Researcher: The target is ribonuclease VapC from Brachybacterium nesterenkovii: MTAPTDLAVLDASIVIAAQNPAEPLHDRVLSLLDEAAGLPWILHPLTHTELLVLPARAGGADAVARYQGLLTELGIEAAEPDGPADLHRREARVELAELRARTGLKLPDAAVLHLAVGTGALLLTLDERLARAARDEGVEVLGF

The starting binder is this nanobody, numbered sequentially along its chain: EVQLVESGGGLVQAGGSLRLSCVASGITSDLLFMAWYRQPPGNERDWVATIMFEEPQYADSVKGRFTVSRDNAKNTLYLQMNSLEPEDTATYYCWDSLRRIWGQGTLVTVSS

A model of the two together, with the target as the first chain:
């Protein structure tokens, strides 16, 4: 029995472009999401936080709750605690620091990559630097 | 299963107005990221308007003439179309961006 890729990690660029038809890469993202439709979709906690900024700005706690309700309906969940990328573990913070050091990614992007590495997930991203770094780390990527 | 159903299309003379409706069913949360598209006869679908939460955006060709709005109590998206021109003739589609669902479309014909 093989252990297939069981998850997809979405970065913020994917969800932002999916939300808004006016985004230049909206149609591209729809295609990527269709390719990954058979997998559970997860977010790094920092990605989840990033996505909540717009609803918080637009309508505070009520808008945040409505947005979260939609993510939950769609089965888009933040990564669970106690996983391989849980930054409460010192070993995980060391791994993330080393990953950031060798890739040159900004910390939020490095954190997304760290989750994908630790879970063996497929990474969906529209960010060229993140996609390139992910492939160099042996992560399968949809997008750039 | 989520479905979107458009209505309110029809034949109207240039300069006239129509109000389109898109009613959602089978949803468990609000309509947050919605759009209107249109497909002119023999052409591809073109983006018309988007509403993100309460923030509308419009294609340049319809700014000032079209207004998108939403009534969450009725799970309904609206497109108010004023000062219609023959170039607005198209089948109009409702789109839910994150659920990735199209409606079936409603035909608008604007005569000279």
């Amino acid at each position: 029995m093989t252990a297939p890729t069981d998850l997809a990690v979405l970065d913020a660029s994917i969800v932002i472009a999916a939300q808004n038809p006016a985004e230049p890469l909206h149609d591209r993202v729809l295609s990527l999401l269709d390719e990954a439709a058979g997998l559970p979709w997860i977010l790094h906690p920092l990605t989840h936080t990033e996505l909540l900024v717009l609803p918080a700005r637009a309508g505070g706690a009520d808008a945040v709750a409505r947005y979260q309700g939609l993510l939950t309906e769609l089965g888009i969940e933040a990564a669970e605690p106690d996983g391989p990328a849980d930054l409460h573990r010192r070993e995980a913070r060391v791994e993330l620091a080393e990953l950031r050091a060798r890739t040159g990614l900004k910390l939020p992007d490095a954190a997304v990559l760290h989750l994908a590495v630790g879970t063996g997930a497929l990474l969906l991203t529209l960010d060229e630097r993140l996609a390139r770094a992910a492939r160099d780390e042996g992560v399968e990527v949809l997008g750039f | 299963e989520v479905q979107l159903v458009e209505s309110g299309g029809g034949l109207v003379q240039a300069g006239g107005s129509l109000r389109l409706s898109c009613v959602a069913s089978g949803i468990t949360s609000d309509l947050l990221f919605m759009a209107w598209y249109r497909q002119p006869p023999g052409n591809e679908r073109d983006w018309v308007a988007t509403i993100m939460f309460e923030e509308p955006q419009y294609a340049d060709s319809v700014k000032g003439r079209f207004t998108v709005s939403r009534d969450n109590a009725k799970n309904t998206l609206y497109l108010q179309m004023n000062s219609l021109e023959p170039e607005d003739t198209a089948t109009y589609y409702c789109w839910d961006s994150l659920r990735r669902i199209w409606g079936q479309g409603t035909l608008v014909t604007v005569s000279s």

Modeller: Every structure and binding outcome here is a computational prediction, not a measurement.

Researcher: Could glutamine in place of Asp30, in the binder's CDR1, cost it some grip?

Modeller: Yes, the predicted grip loosens greatly. Asp30 forms a salt bridge with target Arg66, which neutral glutamine cannot do. The variant has no reliable placement, though, so the cause is uncertain.

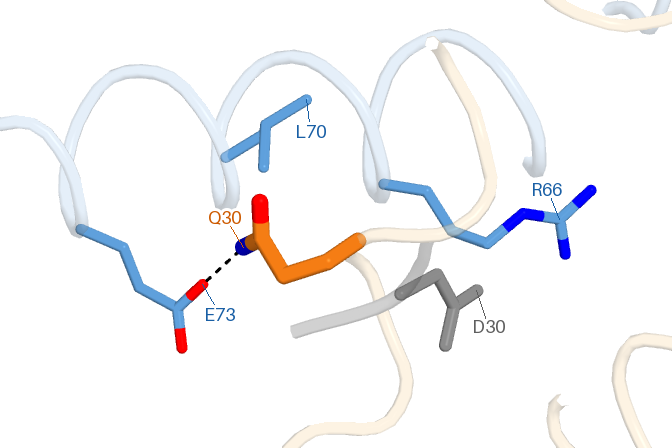
Glutamine in place of Asp30, with the old side chain gray, the new one orange, and target Arg66, Leu70 and Glu73 blue. These views use one predicted model apiece and draw its polar contacts as dashes; the text counts only contacts that most of the models share.

Researcher: Is the design with isoleucine in place of Phe33, threonine in place of Ser97 and isoleucine in place of Leu98 a gain, a loss or neutral?

Modeller: A large predicted loss. Binder position 33 keeps target Gln19 but gives up Tyr67 and Leu70. Position 97 loses its hydrogen bond to the Gln19 backbone, and position 98 trades target Ala18 for Tyr67. CDR1 also loses hydrogen bonding to target Glu73. No single substitution can be blamed.

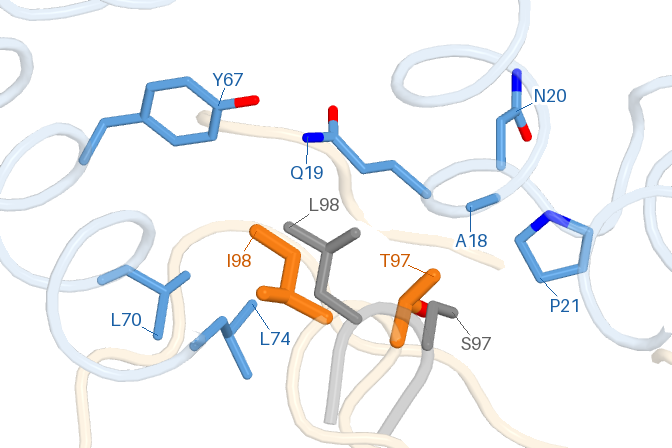
Isoleucine in place of Leu98 and threonine in place of Ser97, with target Ala18, Gln19 and Tyr67.

Researcher: What happens to engagement with tyrosine in place of Leu32, asparagine in place of Gln57 and proline in place of Arg99?

Modeller: It is predicted to be far weaker. In the baseline, Leu32 lies against target Arg66, Tyr67 and Leu70, Gln57 hydrogen-bonds to target Asn20, and Arg99 pairs with target Glu73. Proline cannot supply that charge, but with no dependable structure the effects stay unresolved.

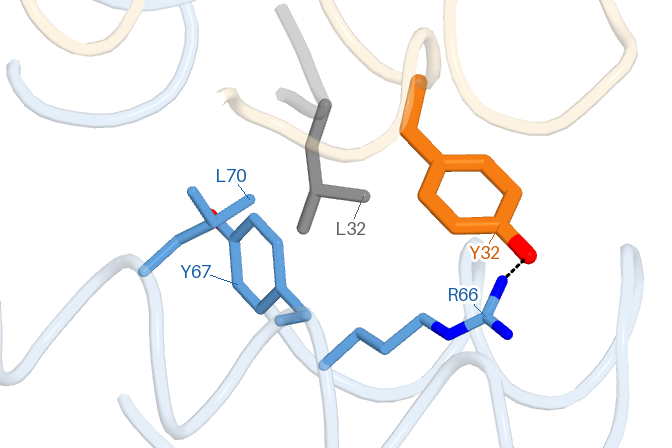
Tyrosine in place of Leu32, with target Arg66, Tyr67 and Leu70.

Researcher: Could glutamine in place of Met52, aspartate in place of Glu54 and isoleucine in place of Glu55, all in CDR2, loosen the grip?

Modeller: No, the modelled grip tightens, and this becomes the baseline. Gln52 rests against target Asn20 as methionine did. Binder position 54 still makes no steady contact, and Ile55 only grazes target Leu54 and Ala58. Removing a charge near that nonpolar patch may help, but the contacts do not clearly explain the gain.

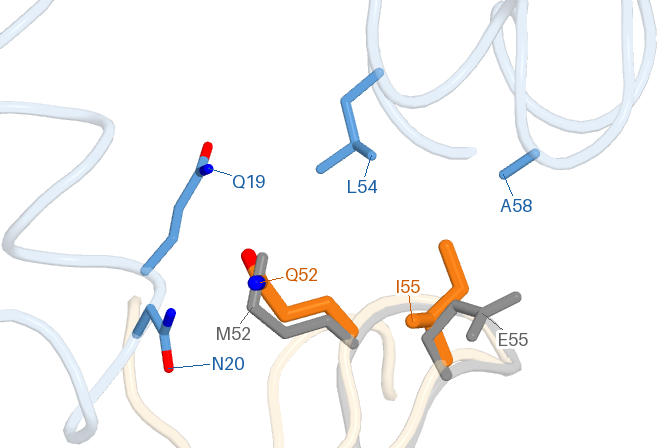
Glutamine in place of Met52 and isoleucine in place of Glu55, with target Asn20, Leu54 and Ala58.

Researcher: Gain, loss or neutral for threonine in place of Ser29?

Modeller: Neutral, as computed, so serine stays. Threonine keeps a hydrogen bond to target Glu73, loses the backbone one, and adds packing against target Gly69. These changes may offset each other.

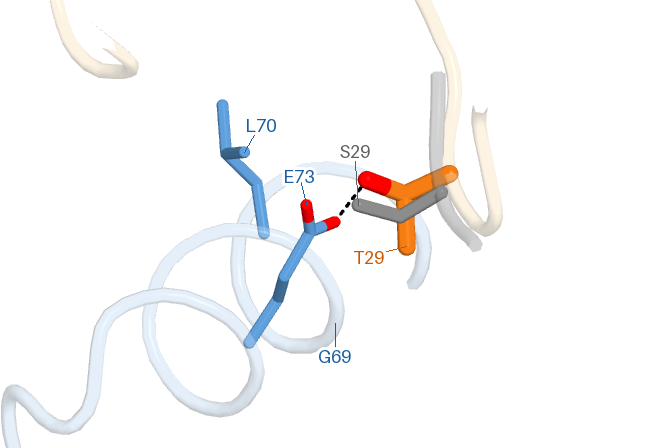
Threonine in place of Ser29, with target Gly69, Leu70 and Glu73.

Researcher: Predict the consequence of glycine in place of Asp30.

Modeller: Stronger engagement is expected, and glycine is carried forward. The salt bridge disappears and Gly30 only brushes target Arg66, but binder Ser29 now sits against target Leu70 and hydrogen-bonds to its backbone. Since glutamine also removes the charge and fares badly, glycine's small size or backbone freedom may be what lets CDR1 settle against this helix.

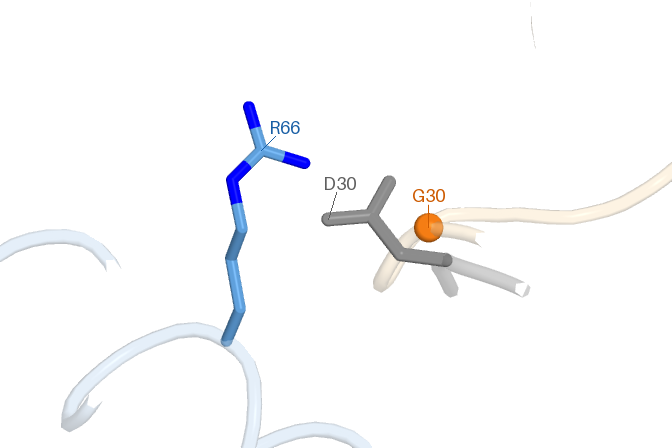
Glycine in place of Asp30, with target Arg66.

Researcher: Could glutamate in place of Gly30, histidine in place of Phe33 and lysine in place of Arg100 cost some grip?

Modeller: Yes, the predicted grip loosens sharply, leaving no trustworthy arrangement. Glutamate may restrict the loop, and histidine is more polar than the ring that covers target Tyr67 and Leu70. Lysine keeps the charge facing target Asp34 but might miss arginine's hydrogen bond to the backbone of target Leu30.

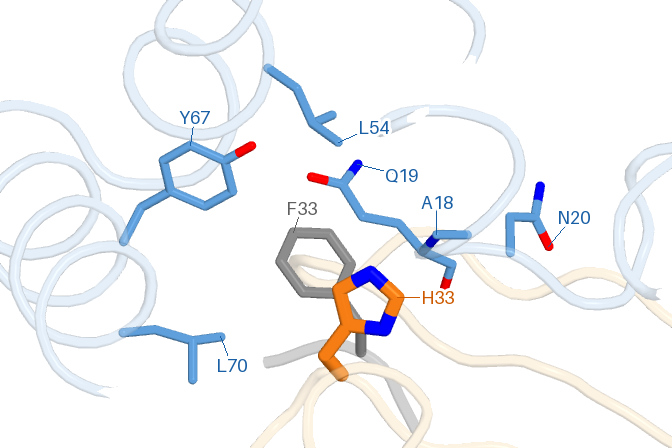
Histidine in place of Phe33, overlaid on the baseline pose, with target Gln19, Tyr67 and Leu70.

Researcher: How would you label tyrosine in place of Leu32, asparagine in place of Gln52 and valine in place of Leu98?

Modeller: A large computed loss, with no settled binding mode. Baseline Leu98 reaches target Ala18, Gln19, Leu70 and Leu74, while Gln52 meets target Asn20 and Leu54. Shorter side chains may fall short, and tyrosine may crowd the helix, but none is tested alone.

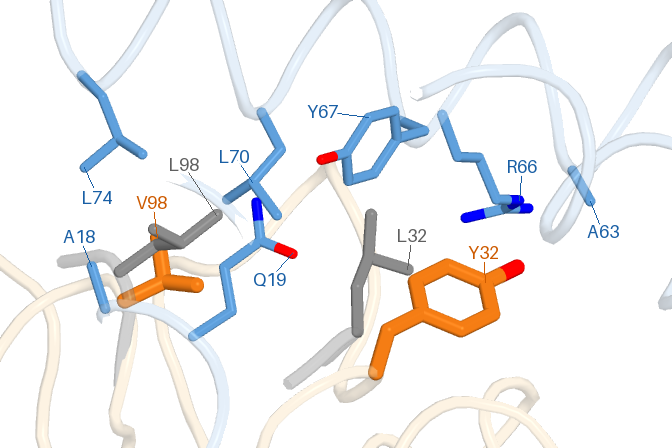
Valine in place of Leu98 and tyrosine in place of Leu32, with target Ala18, Tyr67, Leu70 and Leu74.

Researcher: What do you expect from methionine in place of Ser29, isoleucine in place of Leu32 and histidine in place of Arg99?

Modeller: Much weaker predicted engagement. Methionine lacks the hydroxyl that serine offers near target Leu70, isoleucine changes the shape facing target Tyr67, and mostly neutral histidine is unlikely to keep the salt bridge to target Glu73. These are inferences, since the variant cannot be placed reliably.

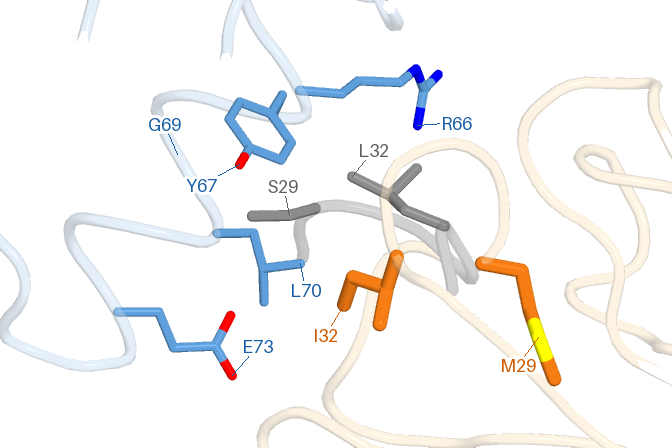
Isoleucine in place of Leu32 and methionine in place of Ser29, overlaid on the baseline pose, with target Tyr67, Leu70 and Glu73.

Researcher: Could isoleucine in place of Ser29, on its own, weaken the hold?

Modeller: Yes, the modelled hold weakens greatly, and no convincing complex emerges. Ser29 hydrogen-bonds to the backbone of target Leu70. Similarly branched threonine is tolerated on an earlier baseline, so isoleucine's extra bulk or missing hydroxyl is the likelier problem.

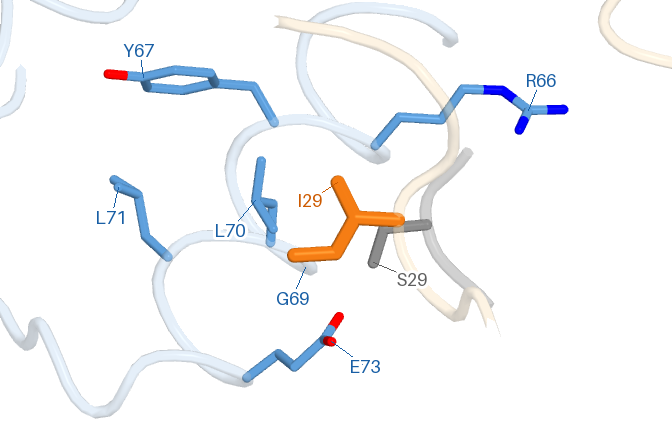
Isoleucine in place of Ser29, overlaid on the baseline pose, with target Gly69, Leu70 and Glu73.

Researcher: Is glycine in place of Ser29 with phenylalanine in place of Leu32 a gain, a loss or neutral?

Modeller: A large predicted loss. Gly29 loses the hydrogen bond and merely skims the helix, while Phe32 keeps target Arg66 and Tyr67 but not Leu70. CDR2 also loses contact with target Leu54 and Ala63. Poorer coverage of Leu70 from both positions may contribute.

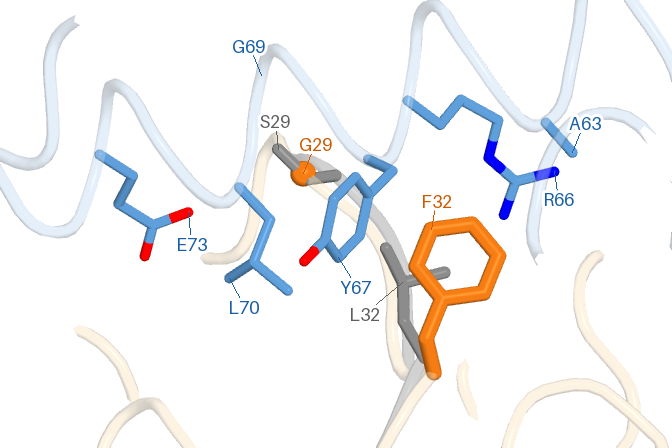
Phenylalanine in place of Leu32 and glycine in place of Ser29, with target Arg66, Tyr67 and Leu70.

Researcher: Predict the effect of proline in place of Ser97, in CDR3.

Modeller: Little or no change in engagement is predicted, so the baseline stands. Proline loses the hydrogen bond to the backbone of target Gln19, but still touches that residue and adds target Pro21. Nonpolar contact may compensate for the bond.

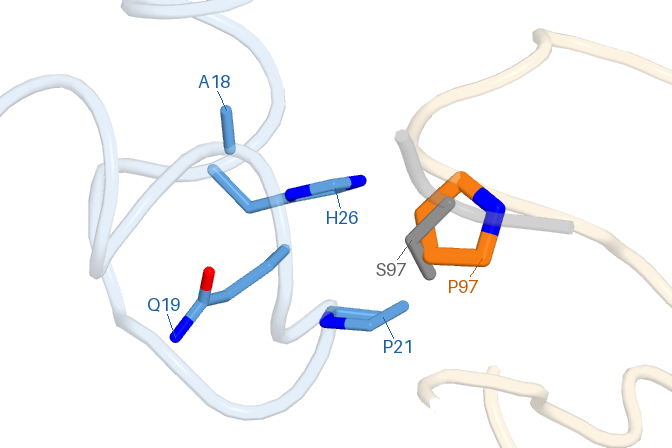
Proline in place of Ser97, with target Gln19 and Pro21.

Researcher: Could threonine in place of Ser29 with valine in place of Ser97 cost some grip?

Modeller: No, the computed grip tightens, and both enter the baseline. Thr29 lies against target Gly69 and Leu70, trading the hydrogen bond to Leu70 for one from its own backbone to target Arg66. Val97, like proline, gives up the hydrogen bond and contacts target Gln19 and Pro21. Added packing may explain the gain, though neither substitution is isolated on this baseline.

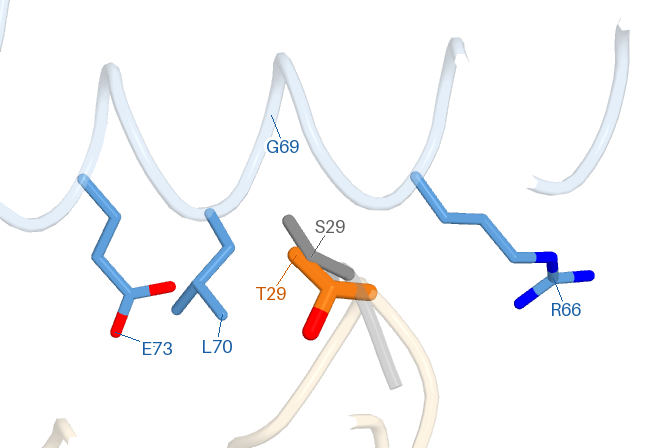
Threonine in place of Ser29, with target Arg66, Gly69 and Leu70.

Researcher: Gain, loss or neutral for phenylalanine in place of Thr29, serine in place of Gly30 and glycine in place of Arg100?

Modeller: A large modelled loss, with the binder's position left uncertain. Phenylalanine may be too big beside target Gly69, and serine may limit the loop's freedom. Glycine removes the side chain that touches target Leu30 and pairs with target Asp34. Any of these could contribute.

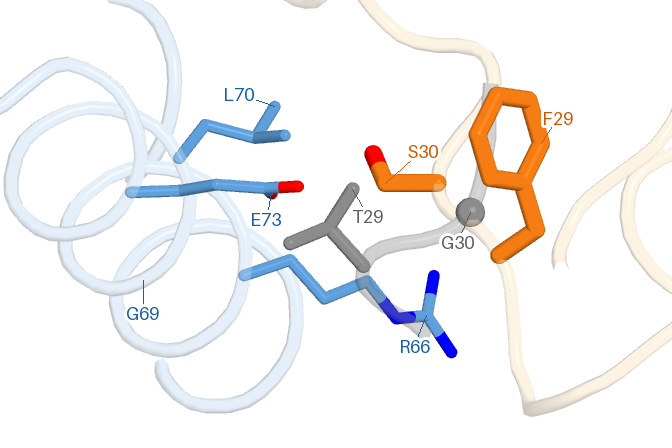
Phenylalanine in place of Thr29 and serine in place of Gly30, with target Arg66, Gly69 and Leu70.

Researcher: What follows from leucine in place of Ala35 and glycine in place of Gln52?

Modeller: Far weaker engagement is expected. Binder Ala35 only just reaches target Pro21, and leucine may not fit there. Glycine strips away the side chain that meets target Asn20 and Leu54. There is no dependable structure to settle which matters.

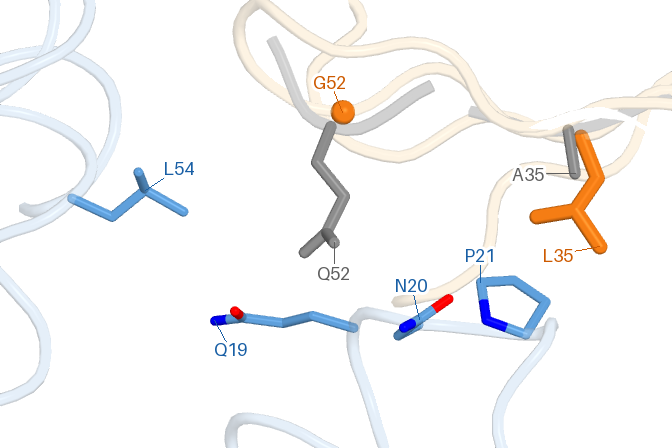
Glycine in place of Gln52 and leucine in place of Ala35, with target Asn20, Pro21 and Leu54.

Researcher: Which design is best overall?

Modeller: The one carrying Thr29, Gly30, Gln52, Asp54, Ile55 and Val97. It is predicted to bind far better than the start, with a confidently modelled interface: EVQLVESGGGLVQAGGSLRLSCVASGITTGLLFMAWYRQPPGNERDWVATIQFDIPQYADSVKGRFTVSRDNAKNTLYLQMNSLEPEDTATYYCWDVLRRIWGQGTLVTVSS

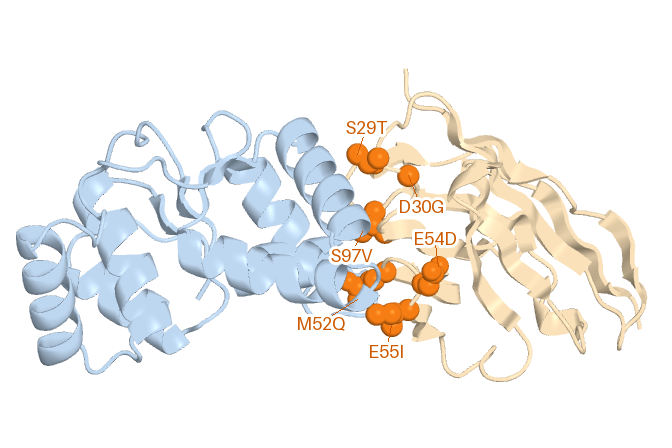
The final complex, with the target pale blue, the binder pale orange and side chains that differ from the start as orange spheres.

Researcher: What does this target want from a binder?

Modeller: The predictions favor nonpolar cover for the target helix bearing Tyr67, Leu70 and Leu74, supplied by binder Leu32, Phe33 and Leu98, with binder Phe53 on the adjoining patch around target Leu54. Beside that helix, they favor a small hydroxyl-bearing residue at binder position 29 and glycine at 30.

The target stretch from Gln19 to Ala22 takes packing from binder Trp47, Thr50, Gln52 and a compact residue such as Val97, plus a hydrogen bond from Gln57. Binder Arg99 and Arg100 supply positive charge for target Glu73 and Asp34.

The clearest things to avoid are isoleucine at binder position 29 and glutamine at 30. Designs that alter binder positions 32, 33 or 98 to 100 are also all predicted to bind far worse, but each carries several substitutions, so the case for any one of those residues is less certain.